A binding site built almost entirely from loops poses a chemical problem: it presents aromatic rings, prolines, exposed backbone and charged side chains close together, and a partner must cover the oily groups without stranding the polar ones. The target here is a flavodoxin-like fold domain-containing protein from Pseudomonadota, and the binder is a helical miniprotein of 87 residues. All structures and binding outcomes below come from computation, not from measurement.

Target sequence: MSQTLILYAHPDFPPSVLNRQMAAAITGLPGVTLHRLAAAYPDFAIDVAREQALLVAHDTVVLQTPFYWYSTPAIFKHWQDLVLGFGFAYGPGGDKLMGKKFAVALTSGGPAETYAEQGRNRYTIEELLRPLQAMASLCQMAWQPHWHVGGIANIPGLPLAPEKEQALASAVADYQGWIQRLSQNA

Starting binder sequence: GEEEKIKEVIKLAEVVVKQIKKEEGEVDEEELRKYVLEVKYEVQKLKVKSVDEVFNIAVEKYMKEKNPVVKRFYDILATYIIYYFLI

Folding the sequences together gives this model.
């Protein structure tokens, strides 16, 4: 059975009902492991050996992340700097990630249409993910098309309008289906 | 549309009051809610058409505010607008 690792990078600041429900929807799927980086490392004391063992054990790695400052939350950057080490992810003997699939599941407060030259966010999601694509390339991972949902401001403690409740449910279901397809095609 | 998002941002300001209480402990929530109403008033007075303009109101009030707790309210509000609605 193909094994998929979800690196859940959302630091829960501000809290995200969408990211939590996305994680809940894929928890319990066969061959899917949810790993909550911020919960595992509230002090940023990353256990490099543990993280490398998790990576080795899976065929597909998905980064589930909000789009904070057009990048990832700090815990994932720190993870990159420590975990993707010489002799593991690159360099002599650094073929441990070779051929594994890598994909990004991105959530944004800004709607998708704002990620365009004439939009507030000026650049496409694809353009803004190029540093992660470069990371995957250096680690000899197989970059997959990203998954993205934007514009669903799901604030804990506030009732959602009915149309937003449907959009949330649809996004969560779409995410679950996307993970299942990604895992099957491994 | 955009009108609904502006209403959500006004409601978000009340969530920010609760967030400050969690961080500070000893906060006069009634006092902070007056600033929620002030933001709502400015949105109505200026006939705000986008979430970006509500963000600009929060930033402007942050820059002029001298009371540390109220300044923190505008800081968090502007930050939450960014994360929930803009990026």
């Amino acid at each position: 059975m193909s094994q998929t690792l979800i690196l859940y990078a959302h630091p829960d600041f501000p809290p995200s009902v969408l990211n939590r429900q996305m994680a809940a929807a894929i928890t319990g799927l066969p061959g899917v492991t949810l790993h909550r980086l911020a919960a595992a490392y509230p002090d940023f004391a990353i256990d490099v050996a543990r993280e490398q063992a998790l990576l080795v054990a899976h065929d597909t790695v998905v980064l589930q992340t909000p789009f904070y400052w057009y990048s990832t939350p700090a815990i994932f950057k720190h993870w990159q700097d420590l975990v993707l080490g010489f002799g593991f992810a690159y360099g002599p003997g650094g073929d441990k990630l070779m051929g594994k699939k890598f994909a990004v599941a991105l959530t944004s407060g800004g709607p998708a249409e704002t990620y365009a030259e004439q939009g507030r966010n000026r650049y496409t999601i694809e353009e803004l993910l190029r540093p992660l694509q470069a990371m995957a390339s250096l680690c000899q991972m197989a970059w997959q098309p990203h998954w993205h949902v934007g514009g669903i401001a799901n604030i804990p403690g506030l009732p959602l309008a009915p149309e937003k409740e449907q959009a949330l449910a649809s996004a969560v279901a779409d995410y679950q289906g996307w993970i299942q397809r990604l895992s099957q095609n491994a | 549309g955009e009108e609904e998002k502006i209403k959500e941002v006004i409601k978000l300001a009340e969530v920010v009051v609760k967030q400050i209480k969690k961080e500070e402990g000893e906060v006069d929530e009634e006092e902070l809610r007056k600033y929620v109403l002030e933001v709502k008033y400015e949105v109505q007075k200026l006939k705000v058409k986008s979430v970006d303009e509500v963000f600009n109101i929060a930033v402007e009030k942050y820059m002029k505010e001298k009371n540390p707790v109220v300044k923190r309210f505008y800081d968090i509000l502007a930050t939450y607008i960014i994360y929930y609605f803009l990026i």

The binder approaches mainly with helix 1 and helix 4, the latter leading into the terminal Ile87. Mutations always refer to the binder, and each mutant is built on, and compared with, the best design so far.

Carrying Tyr83Glu+Ile87Ser, the binder is predicted to form a weaker interaction than the starting design. Originally, Tyr83 rests against the target's Pro14, Tyr68 and Trp69 and hydrogen-bonds to Trp69, while Ile87 lies against target Trp69 and Tyr70. The mutant cannot be placed reliably, so its contacts are unknown. Smaller, polar side chains probably suit this aromatic surface poorly, though the two effects cannot be separated.

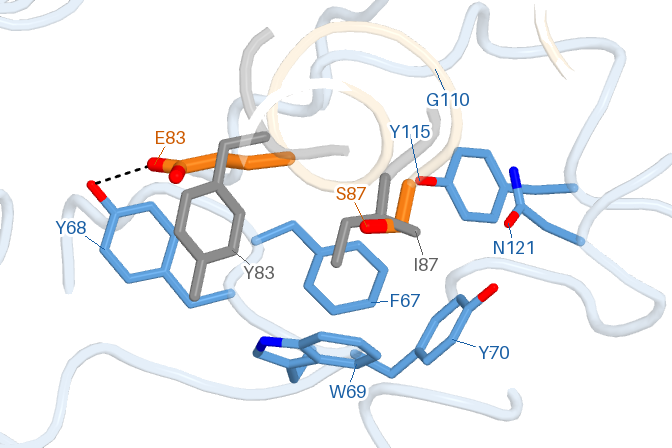
Tyr83Glu+Ile87Ser near target Tyr68, Trp69 and Tyr70, with old side chains in gray, new ones in orange and target residues in blue. Each close-up shows one of several predicted models, with close polar atoms joined by dashes; the text counts only contacts that most of the models share.

Incorporating Asp52Glu+Phe85Tyr is expected to leave affinity essentially unaltered. In helix 3, the longer Glu52 preserves the salt bridge to target Arg120. In helix 4, Tyr85 keeps phenylalanine's contact with target Ala153 but loses that with Ile155. The pair is not kept.

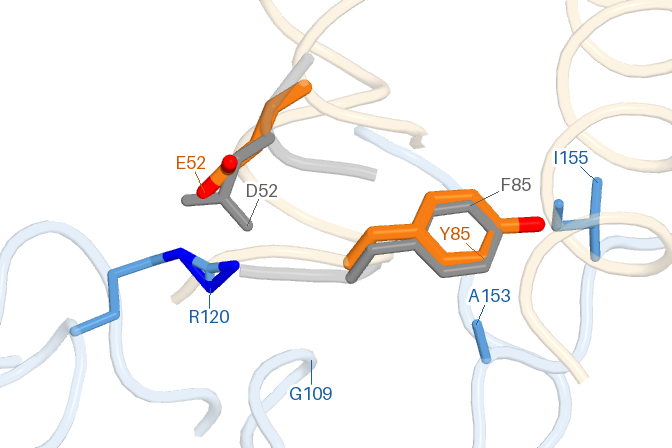
Asp52Glu+Phe85Tyr with target Arg120, Ala153 and Ile155.

Glu8Arg+Phe85Trp has little effect on predicted binding. Reversing the charge in helix 1 removes the salt bridge to target Lys164, but Arg8 hydrogen-bonds to the backbone of target Ala153 and Pro159, which may compensate. Trp85 meets the same target residues as phenylalanine, Ala153 and Ile155.

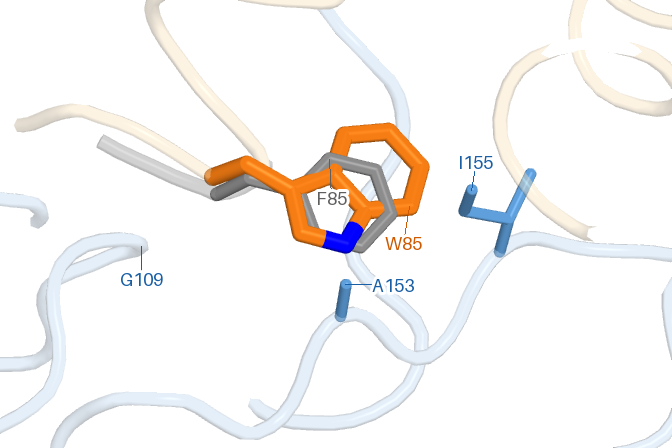
Phe85Trp beside target Ala153 and Ile155.

With Leu86His+Ile87Met, the modelled interaction roughly matches that of the starting design. His86 retains leucine's contact with target Arg120 and adds a hydrogen bond to it. Met87 stays against target Trp69, leaves Tyr70 and gains a backbone hydrogen bond with Gly109. The backbone at binder positions 86 and 87 still bonds to target Asn121 and Tyr115, respectively, which may explain the tolerance.

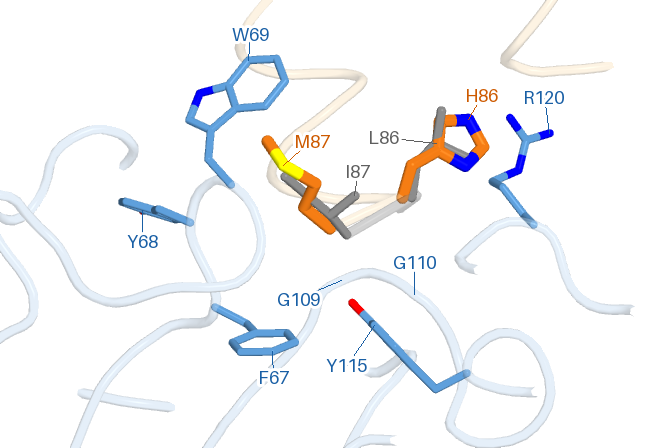
Leu86His+Ile87Met among target Trp69, Gly109, Tyr115 and Arg120.

Introducing Asp52Ile should not appreciably alter computed affinity. Isoleucine cannot form aspartate's salt bridge and only grazes target Arg120. This single mutation suggests that the ion pair contributes little, as is common when water competes for both charges.

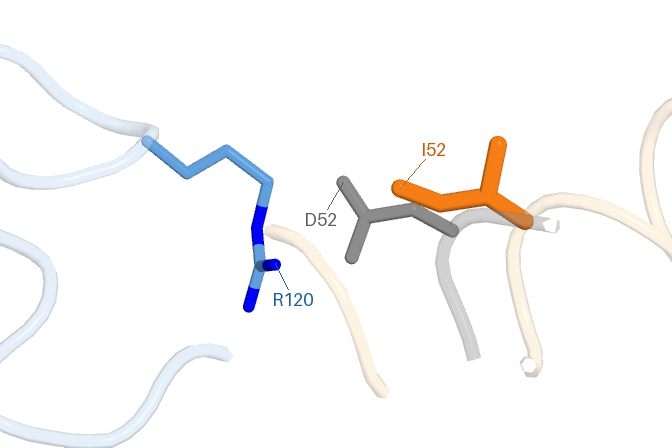
Asp52Ile beside target Arg120.

Phe85Trp+Ile87Asn leaves predicted binding about where it was. Trp85 again covers target Ala153 and Ile155, although binder Leu12 loses contact with Ile155. Asn87 gives up isoleucine's packing against target Trp69 and Tyr70, but hydrogen-bonds to the Trp69 backbone and to Tyr115. A polar residue can apparently serve here if it finds partners.

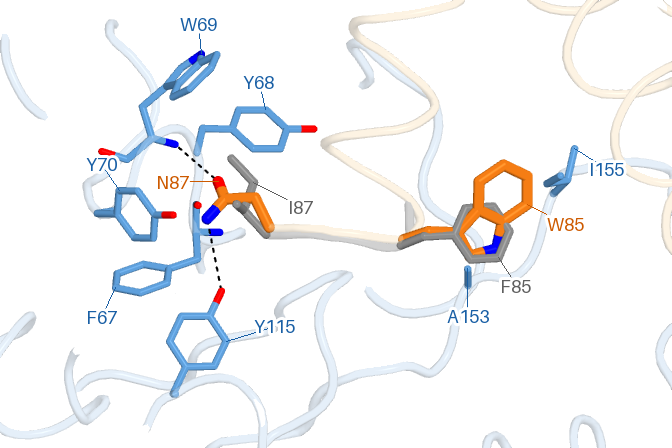
Phe85Trp+Ile87Asn with target Trp69, Tyr70, Tyr115, Ala153 and Ile155.

Carrying Tyr80Trp, the binder forms a stronger predicted interaction than the starting design. Tyr80, in helix 4, touches target Phe13 and Pro14; tryptophan holds both and extends to Pro15. Proline rings stack well on aromatic faces, so the broader indole probably covers this patch more fully. Binder Glu8 also gains contact with target Leu158. This mutant becomes the best design so far.

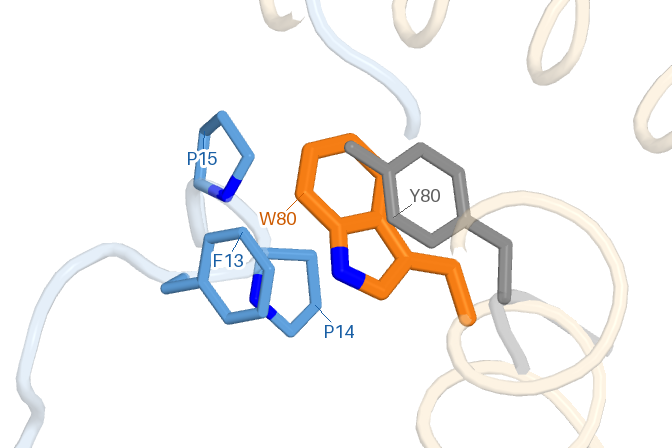
Tyr80Trp against target Phe13, Pro14 and Pro15.

Incorporating Lys11Gly+Leu12Ala is predicted to reduce affinity. In helix 1, Lys11 lies along target Gly157 and Leu158, and Leu12 meets Ile155. Their small replacements hardly reach this loop, and binder Gln19 and Trp80 both lose target Phe13. Lost nonpolar contact is a likely cause, and glycine may also destabilize the helix.

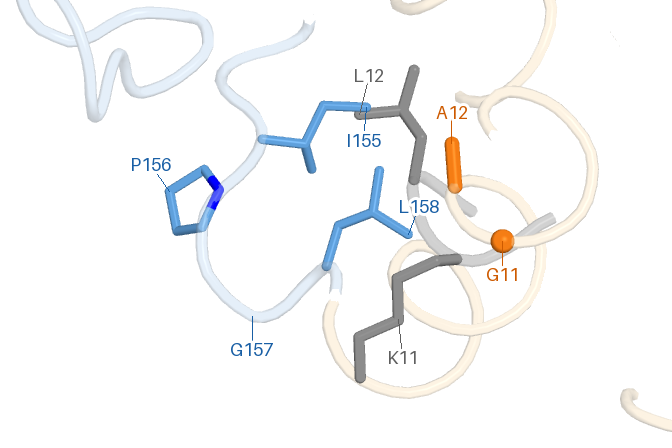
Lys11Gly+Leu12Ala facing target Ile155, Gly157 and Leu158.

Glu23Thr+Ile87Leu weakens binding in the model. Glu23, in helix 1, only brushes target Phe13; threonine makes no lasting contact, and binder Gln19 loses Phe13 too. Leu87 still meets target Trp69 and Tyr70 but lacks the backbone hydrogen bond to Gly109 that Ile87 makes in the best design so far. Either mutation could be responsible.

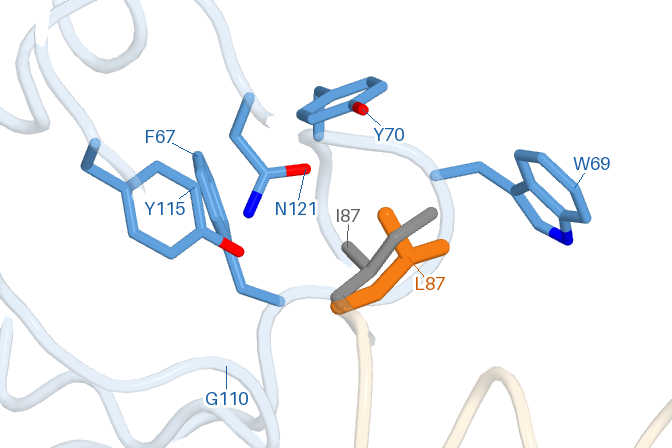
Ile87Leu near target Trp69, Tyr70 and Tyr115.

With Tyr83Phe+Ile87Val, the computed interaction is about as strong as that of the best design so far. Phe83 loses the hydrogen bond to target Trp69 but keeps the ring contacts with Pro14, Tyr68 and Trp69, suggesting that the ring matters more than the hydroxyl. Val87 falls short of target Trp69 yet retains Tyr70 and the backbone bonds to Gly109 and Tyr115. The pair is not carried forward.

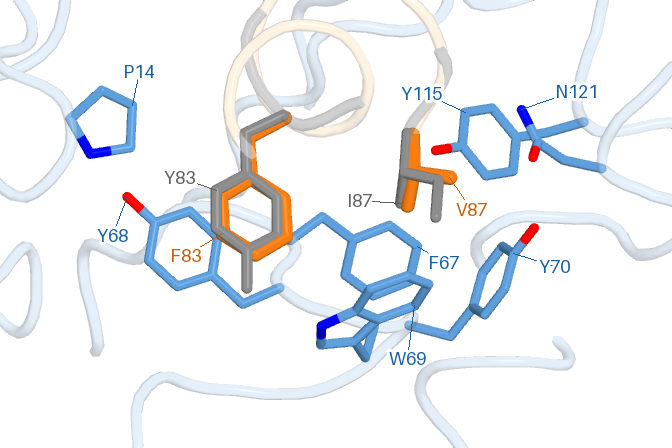
Tyr83Phe+Ile87Val with target Pro14, Tyr68, Trp69 and Tyr70.

Introducing Trp80Met+Ile87Leu is expected to lower affinity. Flexible Met80 holds none of tryptophan's contacts with target Phe13, Pro14 and Pro15, and Leu87 again lacks the bond to target Gly109. A new backbone hydrogen bond between binder Phe85 and target Gly110 evidently does not compensate. Losing the indole is a plausible cause, but Ile87Leu also appears in the earlier weakened mutant and may contribute.

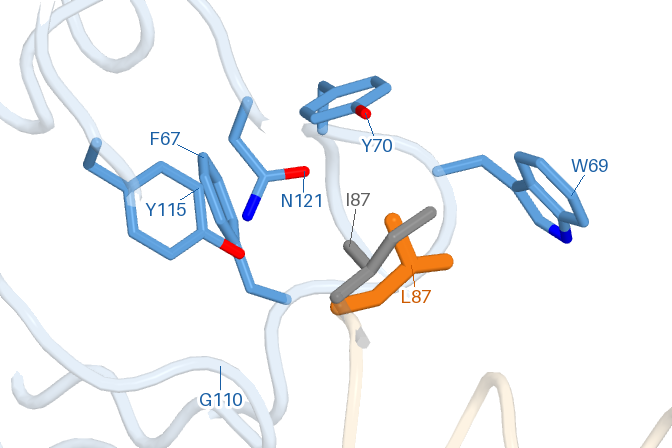
Ile87Leu beside target Trp69, Tyr70 and Gly110.

Ile82Phe+Leu86Gln weakens predicted binding. In helix 4, Phe82 touches target Trp69 just as isoleucine does, and Gln86 preserves leucine's contact with target Arg120 and its backbone bond to Asn121. The contacts do not explain the decline.

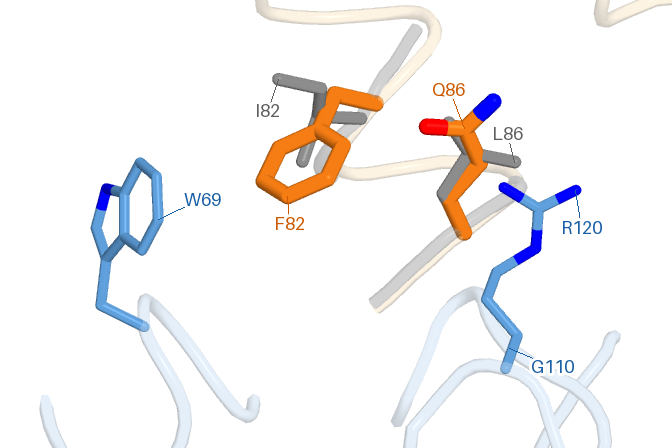
Ile82Phe+Leu86Gln near target Trp69 and Arg120.

Carrying Val15Leu+Phe85Tyr, the binder is predicted to interact more strongly than the best design so far. Val15, in helix 1, only skims the target here, whereas the longer leucine settles against target Pro156. Tyr85 exchanges contact with target Ala153 for glancing ones nearby, and target Ile155 gains binder Glu8 while losing Leu12. Leucine's nonpolar reach is the more appealing explanation, but it is never tested alone. Both mutations are kept.

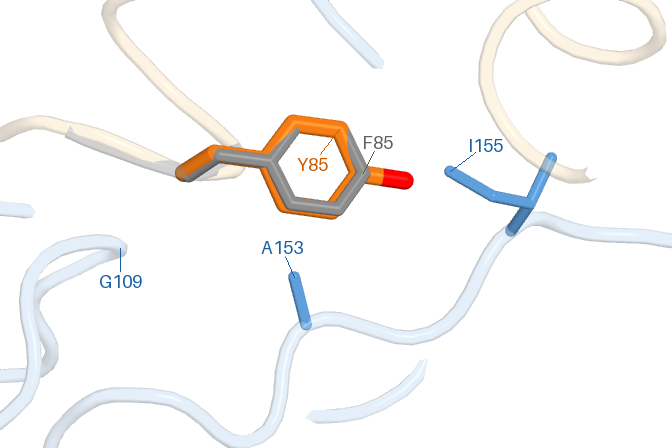
Phe85Tyr near target Gly109, Ala153 and Ile155.

Incorporating Arg33Lys+Val48Ala leaves computed affinity much the same. Position 33 lies in helix 2 and position 48 in a loop, and neither engages the target consistently before or after mutation. Binder Tyr85 picks up contact with target Ala153, with no evident benefit, and the pair is set aside.

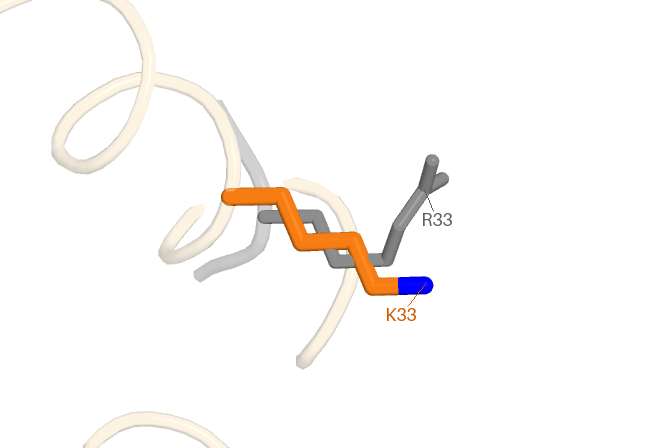
Arg33Lys, with no target residue close enough to be drawn.

Arg33Lys+Phe55Leu improves predicted binding. Position 55, in helix 3, has no persistent target contact as either residue, and the same holds for position 33. The previous mutant shares both Lys33 and the contact of Tyr85 with target Ala153, so the interface does not account for the gain. The comparison points to Leu55, perhaps acting through the binder's own packing, unless Ala48 masked a benefit of Lys33. This pair joins the best design so far.

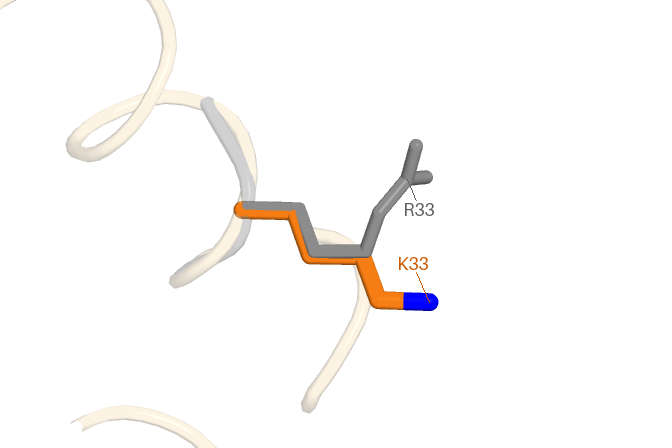
Arg33Lys, shown without target residues because none lies nearby.

With Tyr83Asp+Ile87Ala, the modelled interaction is far weaker than that of the best design so far. Asp83 still touches target Pro14 and Tyr68 but loses Trp69. Ala87 abandons target Trp69, Tyr70 and the bond to Gly109, keeping only its backbone bond to Tyr115. Helix 1 also loses contacts, including that of Leu15 with target Pro156. Uncovering the aromatic cluster while placing a carboxylate beside it is probably costly.

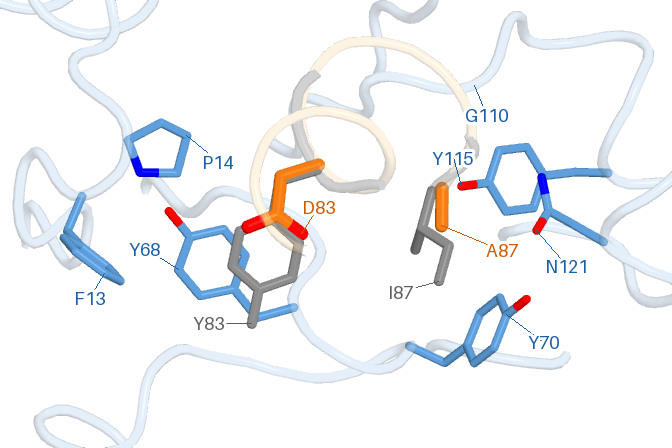
Tyr83Asp+Ile87Ala among target Pro14, Tyr68, Tyr70 and Tyr115.

Introducing Lys11Arg+Leu12Asp is predicted to reduce affinity sharply. Lys11 runs along target Ile155, Gly157 and Leu158, whereas arginine makes only fleeting contact with the loop. Asp12 presses a charge against target Ile155, which leucine merely grazes in this background, and binder Glu8 and Leu15 lose their hold on target Leu158 and Pro156, respectively. Stripping water from a carboxylate beside a hydrocarbon is unfavorable and may explain the loss, though Arg11 could share in it.

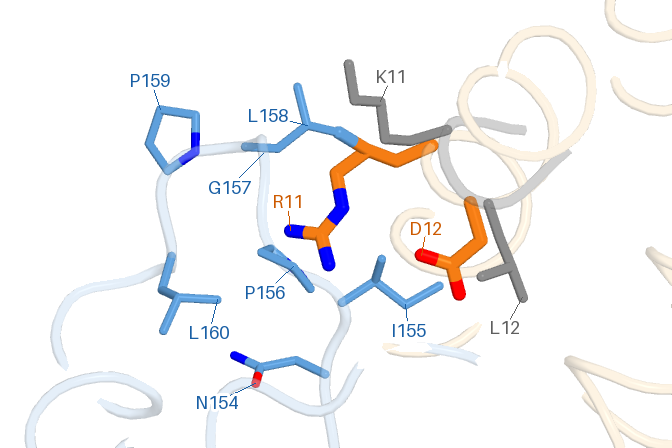
Lys11Arg+Leu12Asp along target Ile155, Pro156, Gly157 and Leu158.

Tyr84Trp weakens computed binding. Tyr84, in helix 4, lies against target Pro14, Ala153 and Ile155 and hydrogen-bonds to the backbone of Pro15. Tryptophan keeps that packing and adds target Asn154 and Pro156, but loses the hydrogen bond. Here a well-placed hydroxyl appears to be worth more than extra surface.

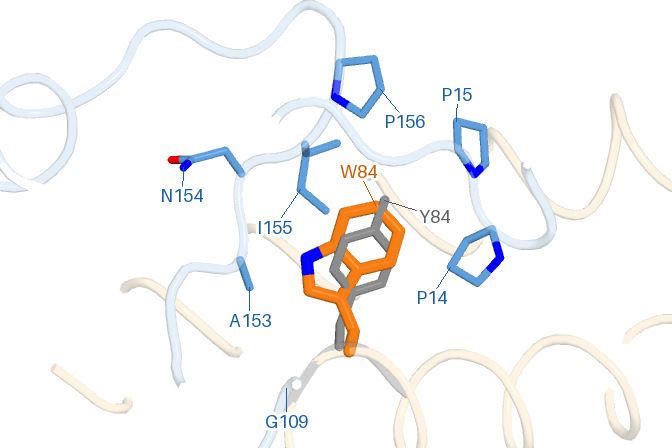
Tyr84Trp among target Pro14, Pro15, Ala153, Ile155 and Pro156.

The best design overall carries Val15Leu+Arg33Lys+Phe55Leu+Tyr80Trp+Phe85Tyr. Its interface is modelled with confidence, and it is predicted to bind far better than the starting design.

Final binder sequence: GEEEKIKEVIKLAELVVKQIKKEEGEVDEEELKKYVLEVKYEVQKLKVKSVDEVLNIAVEKYMKEKNPVVKRFYDILATWIIYYYLI

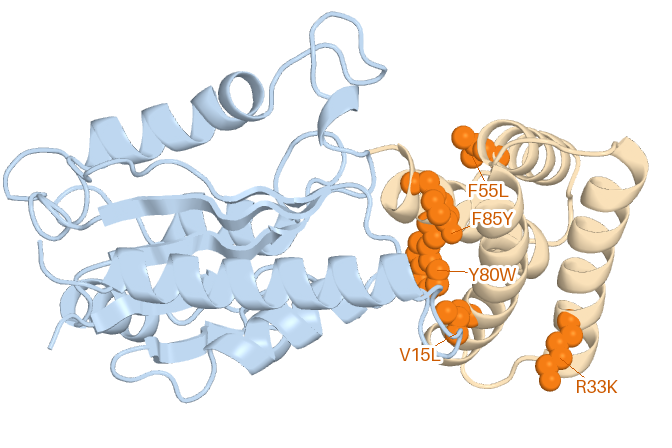
The final complex, with the target in pale blue, the binder in pale orange and side chains that differ from the start as orange spheres.

For this target, the predictions favor an aromatic face on binder helix 4: tryptophan at position 80 over target Phe13, Pro14 and Pro15; tyrosine or phenylalanine at 83 against target Tyr68 and Trp69; and tyrosine at 84, bonding to the target's Pro15 backbone. Position 85 accepts each aromatic residue tried. At the terminus, they favor backbone bonds to target Gly109, Tyr115 and Asn121, with Ile87 against Trp69 and Tyr70, although methionine, valine and a hydrogen-bonded asparagine are tolerated in paired mutations.

On helix 1, the favored combination is Lys11, Leu12 and Leu15 facing the nonpolar target loop from Ile155 to Leu158. The salt bridges from binder positions 8 and 52 appear replaceable, while Leu55, away from the interface, is worth retaining. The predictions argue against tryptophan at 84 and, on the evidence of paired mutations, against acids at 12 or 83, truncation of 11 and 12, methionine at 80, leucine, alanine or serine at 87, and Phe82 together with Gln86.